Student: Which surface of the target, a DUF6922 domain-containing protein, does this 88-residue minibinder cover?

The target is: MRDEASDAEIPISTCWLFPEYNFDLMTAEEFFPVIVERILNRGSWAEIRWLLNRYERERIAAWVQRHGYRRLDKRALHYWCWMLGIQAVHKPPWEIESQAIQ

The starting binder is: MSEESELLSVIKSVASEKLAAMDVSEEDRKELEEIANSDDEDPEYLFYATQYLFNFYRDNRSKFSDSAKSSIERLLKSIRELFLALLQ

Predicted starting complex, target first:
């Protein structure tokens, strides 16, 4: 019996990304927002590939549009907007001086 | 030619054209040269190089002529398409 334990719902290699959670109890569906955030910010190629094949790309793009300004590093935000074809992201209202993108 | 080899080829073309920028740091110049001369087709490397080139171009876009911008952006579009194909 090969690989059934290695068919983890979330790649075991990502466990270091989630120190505040019990990794063994995480599920891909319930933890979508934090999984997307951590892998887009710091994931390896293999983890990125898993992410973009595990979830609908439109769902990931919507998360980036809604939350990416606050949750992603600036370089990660710009990179994934480019990669996913995202033209504009939400910014908090209190950042009027920096630029509001409607 | 494999998708990895095609991607590396386009990455190297972009890296070579970036060397024409006048106001690059020594660190960026060295990194661009390393990318331009690489034979590494490992997807982890290609991911790194793509991120580096995109961020370098984005940070330095104003330093390029309109002709260079058009050329680089065409190559970056090719990189994006090849990279998305590799994600399958």

Tutor: A mostly helical patch, where the target's Trp45, Tyr79, Trp82 and Met83 offer hydrophobic surface alongside its polar Arg49, Arg75 and His78. The binder meets it with helices 3 and 4. Every structure and effect on binding here comes from computation rather than experiment.

Student: The starting binder is our first incumbent, the design to beat. What do p.Phe47Tyr, p.Gln51Pro and p.Arg80Asn do to it?

Tutor: The predicted effect is strongly negative. In the incumbent, binder Phe47 and Gln51 rest against target Tyr79, and binder Arg80 hydrogen-bonds to the backbone of target Trp82 and Met83. The variant cannot be placed reliably. Proline may disrupt helix 3, but this trial doesn't separate the edits.

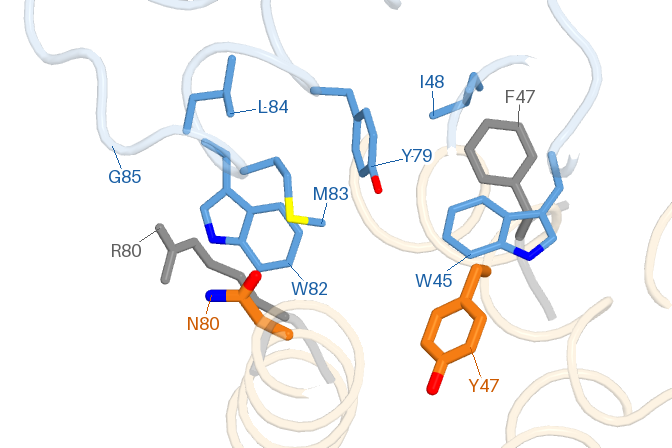
Edits p.Phe47Tyr and p.Arg80Asn near target Trp45, Tyr79 and Trp82, with old side chains gray, new ones orange and target residues blue. Each close-up shows one of several predicted models, with close polar atoms joined by dashes; only those that persist from model to model count as bonds in the text.

Student: What about p.Phe47Val, p.Phe54Leu and p.Leu87Met?

Tutor: That ranks far worse. Binder Val47 keeps target Trp45 and Tyr79 but no longer reaches Ser44, Ile48 or Trp80. Binder Met87 finds new hydrophobic neighbours while losing backbone hydrogen bonds to target Arg49 and Asn53, and binder Leu54 stays against target Tyr79 and Trp82. Shrinking position 47 plausibly leaves a gap.

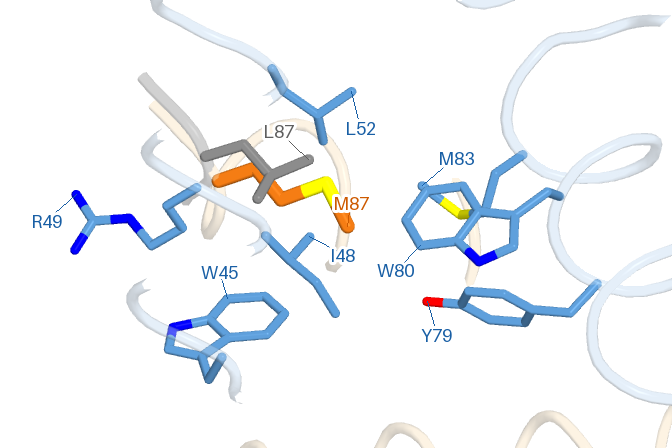
Edit p.Leu87Met among target Trp45, Leu52, Trp80 and Met83.

Student: And p.Asn55Asp, p.Phe83Ile and p.Leu86Phe?

Tutor: The set is predicted to be strongly deleterious. Each position keeps its target partners: Arg75 for 55, Trp45 and Met83 for 83, and Trp45 for 86. Binder Thr50 leaves target Tyr79, and a backbone hydrogen bond to target Arg49 disappears, but the contacts hardly explain so large a drop.

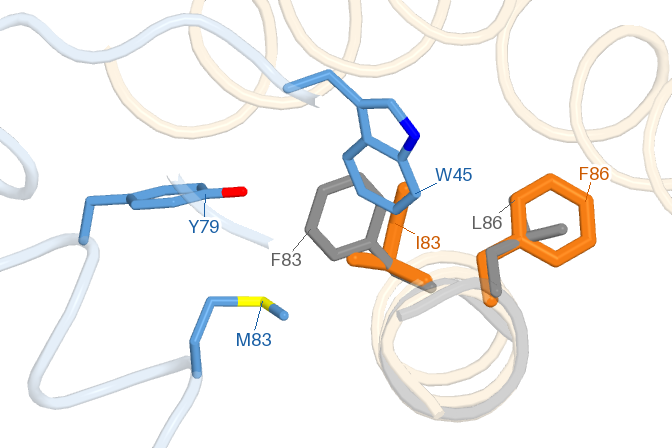
Edits p.Phe83Ile and p.Leu86Phe beside target Trp45 and Met83.

Student: How do p.Asn55Phe, p.Arg58Trp and p.Leu76Lys fare?

Tutor: They rank far worse. Binder Phe55 gains target Tyr79, and binder Lys76 settles against target Trp82. However, position 58 loses its hydrogen bond to target His78, and binder Phe47 and Thr50 shed contacts. The bulky new rings may unseat helix 3.

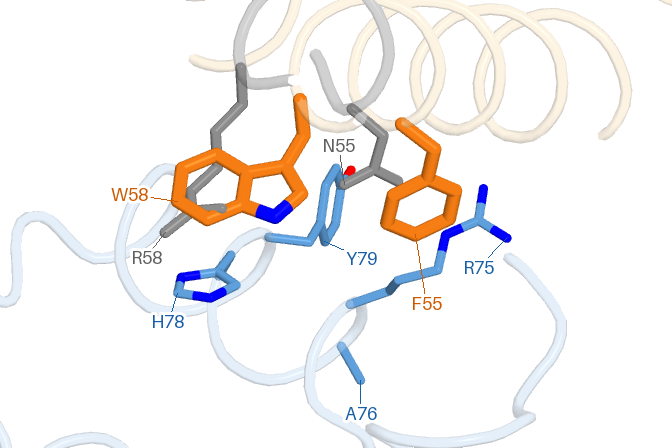
Edits p.Asn55Phe and p.Arg58Trp with target Arg75, His78 and Tyr79.

Student: What happens with p.Gln51Asn, p.Ile79Val and p.Arg80Asn?

Tutor: The predicted effect is large and negative. All three side chains shorten. Binder Asn51 still touches target Tyr79, while binder Val79 loses a marginal contact with target Trp82. Position 80 keeps its hydrogen bond to the backbone of target Met83 but loses the one to Trp82, perhaps for lack of reach.

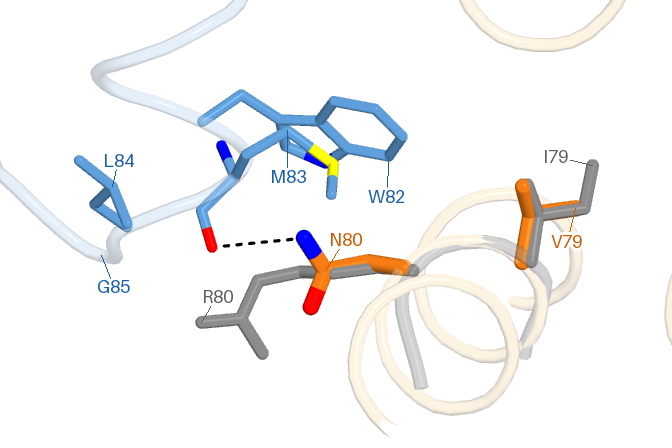
Edits p.Arg80Asn and p.Ile79Val near target Trp82 and Met83.

Student: And in helix 4, p.Leu76Val, p.Phe83Leu and p.Leu87Ala?

Tutor: These are predicted to be neutral, so the incumbent stays. Binder Val76 meets target Trp82, and binder Leu83 retains target Trp45 and Met83. Binder Ala87 gives up packing against target Arg49 and Leu52 but preserves its backbone hydrogen bonds, suggesting that a large side chain is dispensable there.

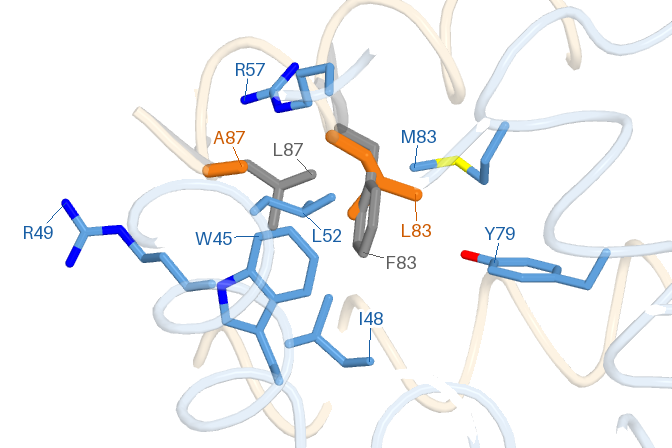
Edits p.Leu87Ala and p.Phe83Leu with target Trp45, Arg49, Leu52 and Met83.

Student: What of p.Glu44Ala, p.Arg80Tyr and p.Leu86Gln?

Tutor: This trial ranks far worse, and the binder shifts. Its Glu44 hydrogen-bonds to the backbone of target Trp45 and Ala46, whereas its Ala44 lands by target Arg75 and Tyr79. Binder Gln86 gains a hydrogen bond to target Arg49, but binder Tyr80 loses arginine's bonds to the target backbone. A rigid ring may substitute poorly for that flexible donor.

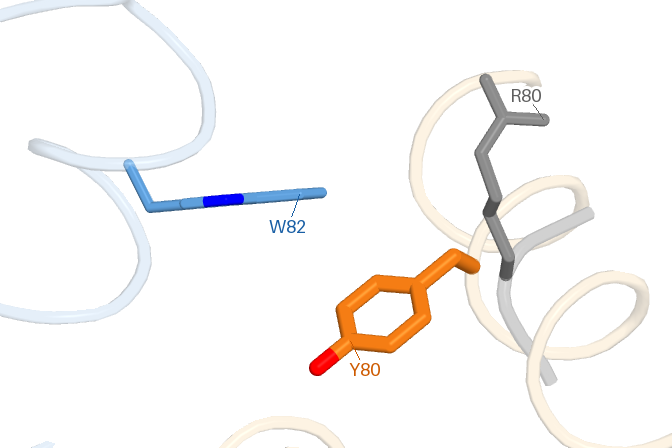
Edit p.Arg80Tyr beside target Trp82, with the old binder laid onto the new pose.

Student: How about p.Asn55Asp, p.Leu84Trp and p.Leu87Ala?

Tutor: The predicted effect is positive, and all three pass into a new incumbent. Binder Leu84 touches only target Met83; tryptophan spreads across target Leu52, Arg57, Met83 and Leu84 and hydrogen-bonds to the Met83 backbone. Binder Asp55 adds a salt bridge with target Arg75, and binder Ala87 keeps its backbone bonds. A broad ring and a complementary charge both seem to suit their surroundings, though neither is tested alone.

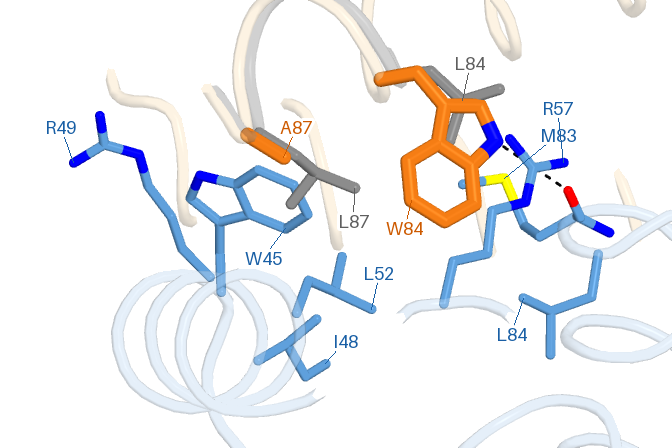
Edits p.Leu87Ala and p.Leu84Trp among target Trp45, Leu52, Arg57 and Met83.

Student: From that incumbent, what do p.Arg58Glu, p.Leu76Gln and p.Phe83Lys give?

Tutor: A strongly negative predicted effect, with no dependable model of the complex. In the incumbent, these positions contact target His78, Trp82 and Trp45, respectively. Burying lysine's charge at the hydrophobic position 83 is a plausible cost.

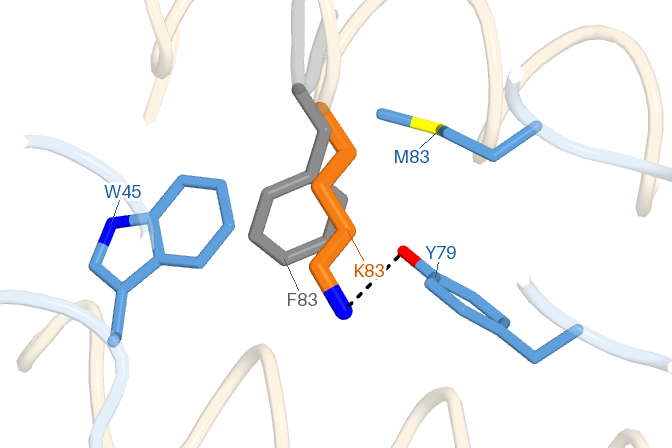
Edit p.Phe83Lys near target Trp45, Tyr79 and Met83.

Student: And p.Pro43Trp, p.Asp55Ser and p.Leu76Ala?

Tutor: They are predicted to be highly deleterious. Serine cannot keep the salt bridge to target Arg75, alanine offers target Trp82 less surface, and tryptophan may crowd target Trp45, where binder Pro43 sits. This is chemical inference, since the variant's placement is uncertain.

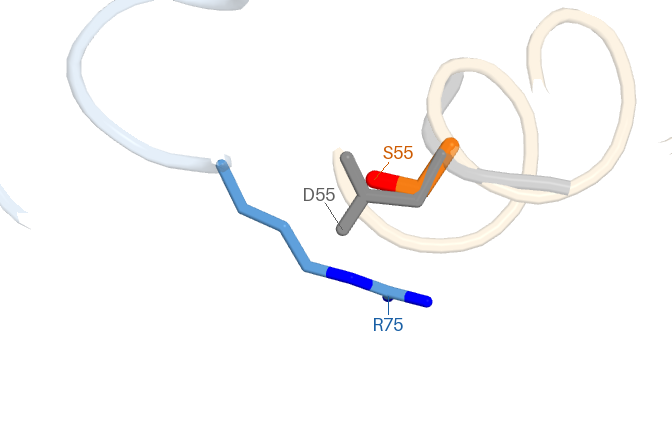
Edit p.Asp55Ser beside target Arg75.

Student: What if p.Asp55Ser comes with p.Arg58Gln and p.Phe83Tyr?

Tutor: It ranks worse. Binder Ser55 touches target Arg75 without a salt bridge, binder Gln58 lets go of target His78, and binder Tyr83 remains on target Trp45. Binder Pro43 and Leu86 also lose their packing against that tryptophan, so the cost may be spread out.

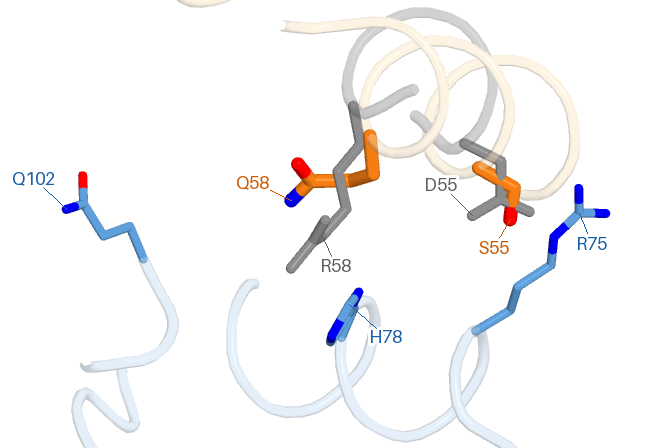
Edits p.Arg58Gln and p.Asp55Ser with target Arg75 and His78.

Student: How do p.Phe47Tyr, p.Phe54Ile and p.Lys77Glu compare?

Tutor: They rank about level and are not kept. Binder Tyr47 preserves the ring's packing and adds a hydrogen bond to target Trp80. Binder Ile54 loses target Tyr79, which binder Thr50 picks up, and position 77 loses only a glancing contact. Gains and losses may cancel.

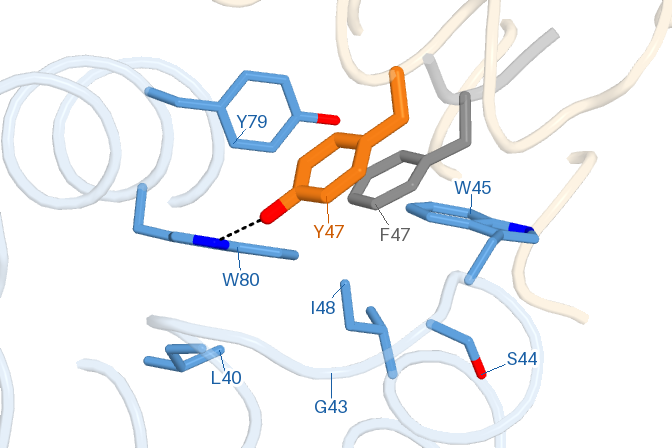
Edit p.Phe47Tyr among target Trp45, Ile48, Tyr79 and Trp80.

Student: What about p.Glu44Arg, p.Asp59Gly and p.Leu76Glu?

Tutor: The predicted effect is sharply negative, and no trustworthy arrangement emerges. Binder Glu44 meets the backbone at the start of a target helix, where a positive charge is generally unwelcome. Glycine removes binder Asp59's salt bridge with target Arg75, and binder Glu76 would put charge against target Trp82. Any could contribute.

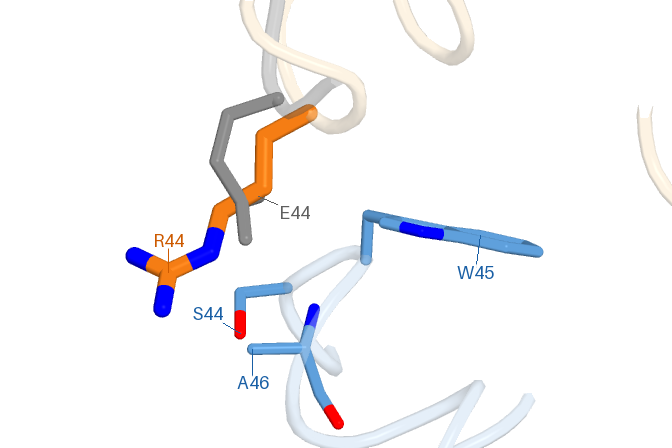
Edit p.Glu44Arg near target Ser44, Trp45 and Ala46, with the variant laid onto the earlier design's pose.

Student: And p.Thr50Met, p.Phe54Gln and p.Gln88Asp?

Tutor: That ranks far worse. Binder Met50 gains target Trp82 and Met83, and binder Asp88 keeps the backbone bond to target Arg49. But where binder Phe54 spans target His78, Tyr79 and Trp82, glutamine retains only Trp82. A polar amide probably suits those rings poorly.

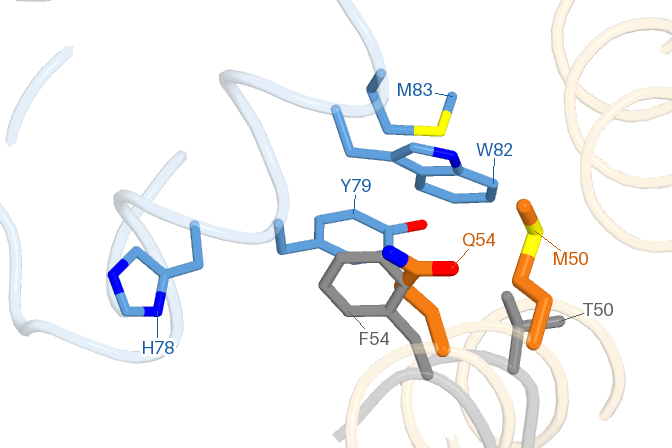
Edits p.Phe54Gln and p.Thr50Met with target His78, Tyr79, Trp82 and Met83.

Student: What comes of p.Phe47Leu, p.Leu76Tyr and p.Ala87Val?

Tutor: The combination is predicted to be deleterious. Binder Val87 gains target Leu52, and binder Tyr76 stays on target Trp82. Binder Leu47, like valine earlier, loses target Ile48, which hints that this position needs an aromatic ring's reach.

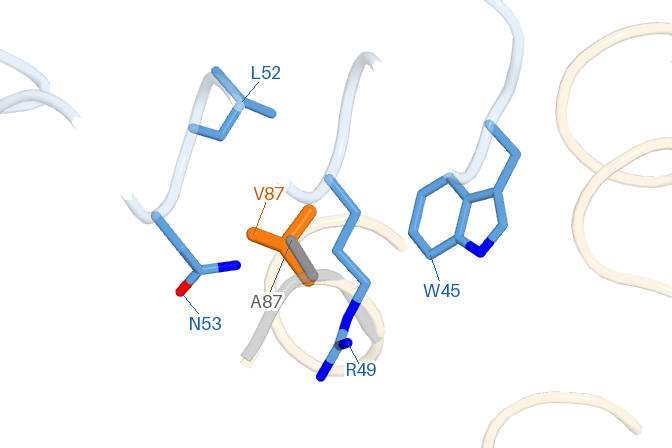
Edit p.Ala87Val near target Trp45, Arg49, Leu52 and Asn53.

Student: Suppose p.Phe47Tyr and p.Phe54Ile come with p.Arg80Lys?

Tutor: The predicted effect is neutral, leaving the incumbent in place. Positions 47 and 54 behave as in their earlier pairing. Binder Lys80 reproduces arginine's packing and its hydrogen bond to the backbone of target Trp82, so either long, positive side chain appears adequate.

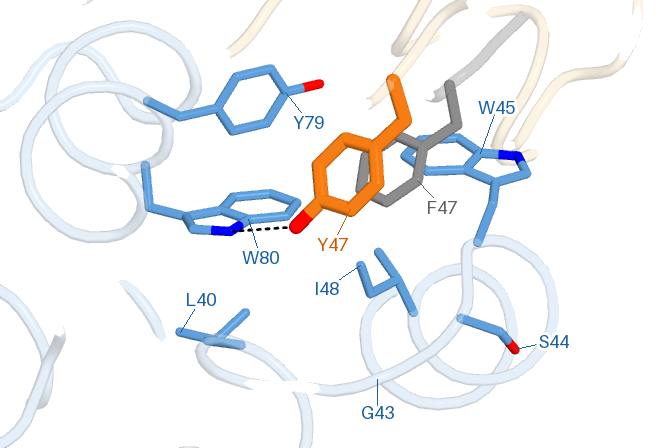
Edit p.Phe47Tyr beside target Trp45, Tyr79 and Trp80.

Student: And p.Glu44Ala, p.Arg58Lys and p.Phe83Leu?

Tutor: These rank about the same and aren't adopted. Binder Ala44 loses the hydrogen bonds to the target backbone, binder Lys58 touches target His78 without bonding, and binder Asp55 loses its salt bridge. Binder Leu83 adds target Met83. Either that packing compensates, or those polar contacts matter less than they seem to.

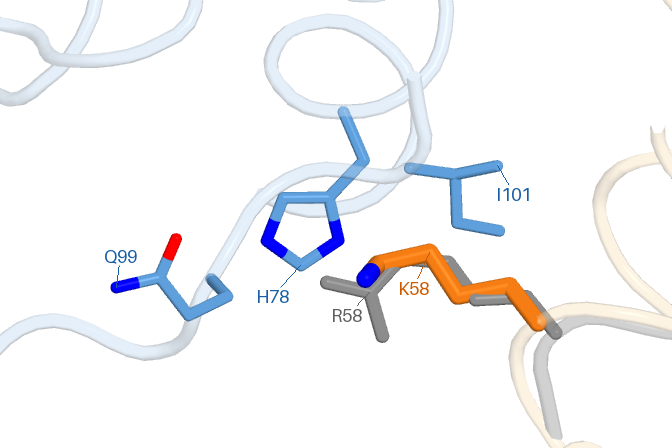
Edit p.Arg58Lys near target His78.

Student: What do p.Phe54Ile, p.Arg58Glu and p.Phe83Met do?

Tutor: They are predicted to be beneficial, and this becomes the incumbent. Binder Met83 keeps target Trp45 and adds the target's own Met83. Binder Ile54 releases target Tyr79, while binder Thr50 settles against target Tyr79 and Trp82. Binder Glu58 touches target His78 without arginine's hydrogen bond. Slimmer hydrophobic side chains may seat the helices better, and glutamate may suit the nearby positive charges, but no edit earns sole credit.

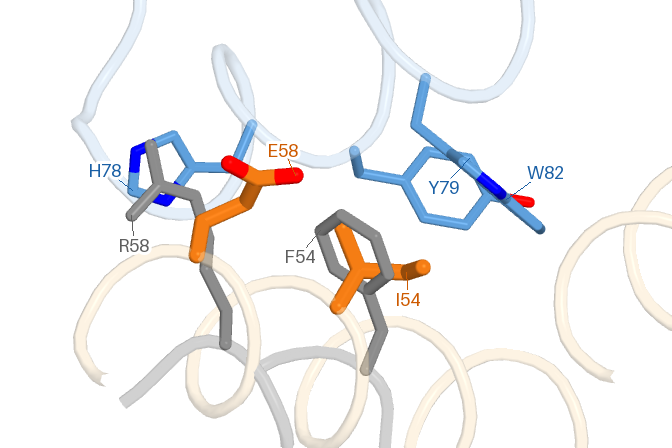
Edits p.Phe54Ile and p.Arg58Glu with target His78, Tyr79 and Trp82.

Student: From there, how about p.Glu58Val, p.Leu76Tyr and p.Ile79Gln?

Tutor: That ranks far worse, with a placement too uncertain to read new contacts. In the incumbent, binder Glu58 meets target His78, and binder Ile79 rests on target Trp82, which binder Leu76 only grazes. Added polarity and bulk around that tryptophan might be responsible.

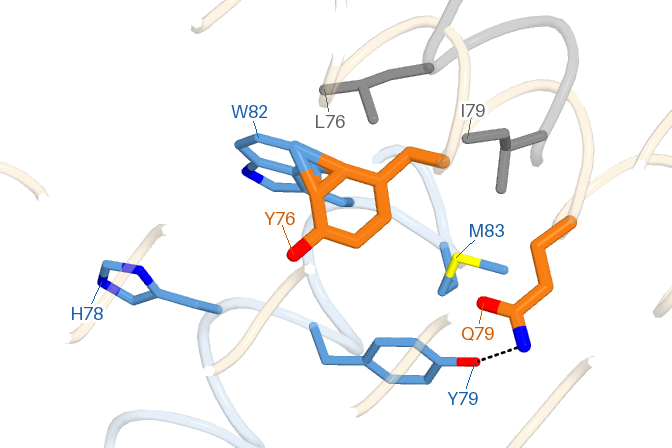
Edits p.Leu76Tyr and p.Ile79Gln near target His78, Tyr79 and Trp82.

Student: Which design is best overall?

Tutor: The incumbent carrying p.Phe54Ile, p.Asn55Asp, p.Arg58Glu, p.Phe83Met, p.Leu84Trp and p.Leu87Ala. It ranks better than the start, and its interface is confidently predicted.

Its sequence is: MSEESELLSVIKSVASEKLAAMDVSEEDRKELEEIANSDDEDPEYLFYATQYLIDFYEDNRSKFSDSAKSSIERLLKSIRELMWALAQ

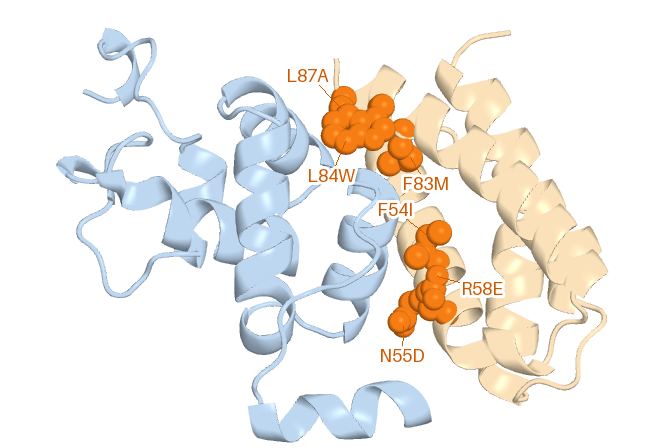
The whole final complex, with the target pale blue, the binder pale orange and side chains that differ from the start as orange spheres.

Student: So what does this target want from a binder?

Tutor: The predictions favor hydrophobic cover with polar partners around it, though grouped edits make each preference an inference. On binder helix 3, that means phenylalanine or tyrosine at 47 against target Trp45, Ile48 and Tyr79, and isoleucine or phenylalanine at 54 against target His78 and Trp82. Aspartates at 55 and 59 complement target Lys74 and Arg75.

On helix 4, they favor isoleucine at 79 and arginine or lysine at 80 beside target Trp82, methionine or another hydrophobic residue such as leucine at 83, and tryptophan at 84 reaching target Leu52 and Met83. Alanine suffices at 87, whose backbone does the hydrogen bonding.

The predictions argue against proline within helix 3, smaller aliphatic residues at 47, glutamine at 54, asparagine or tyrosine at 80, and positive charge at 44 or 83.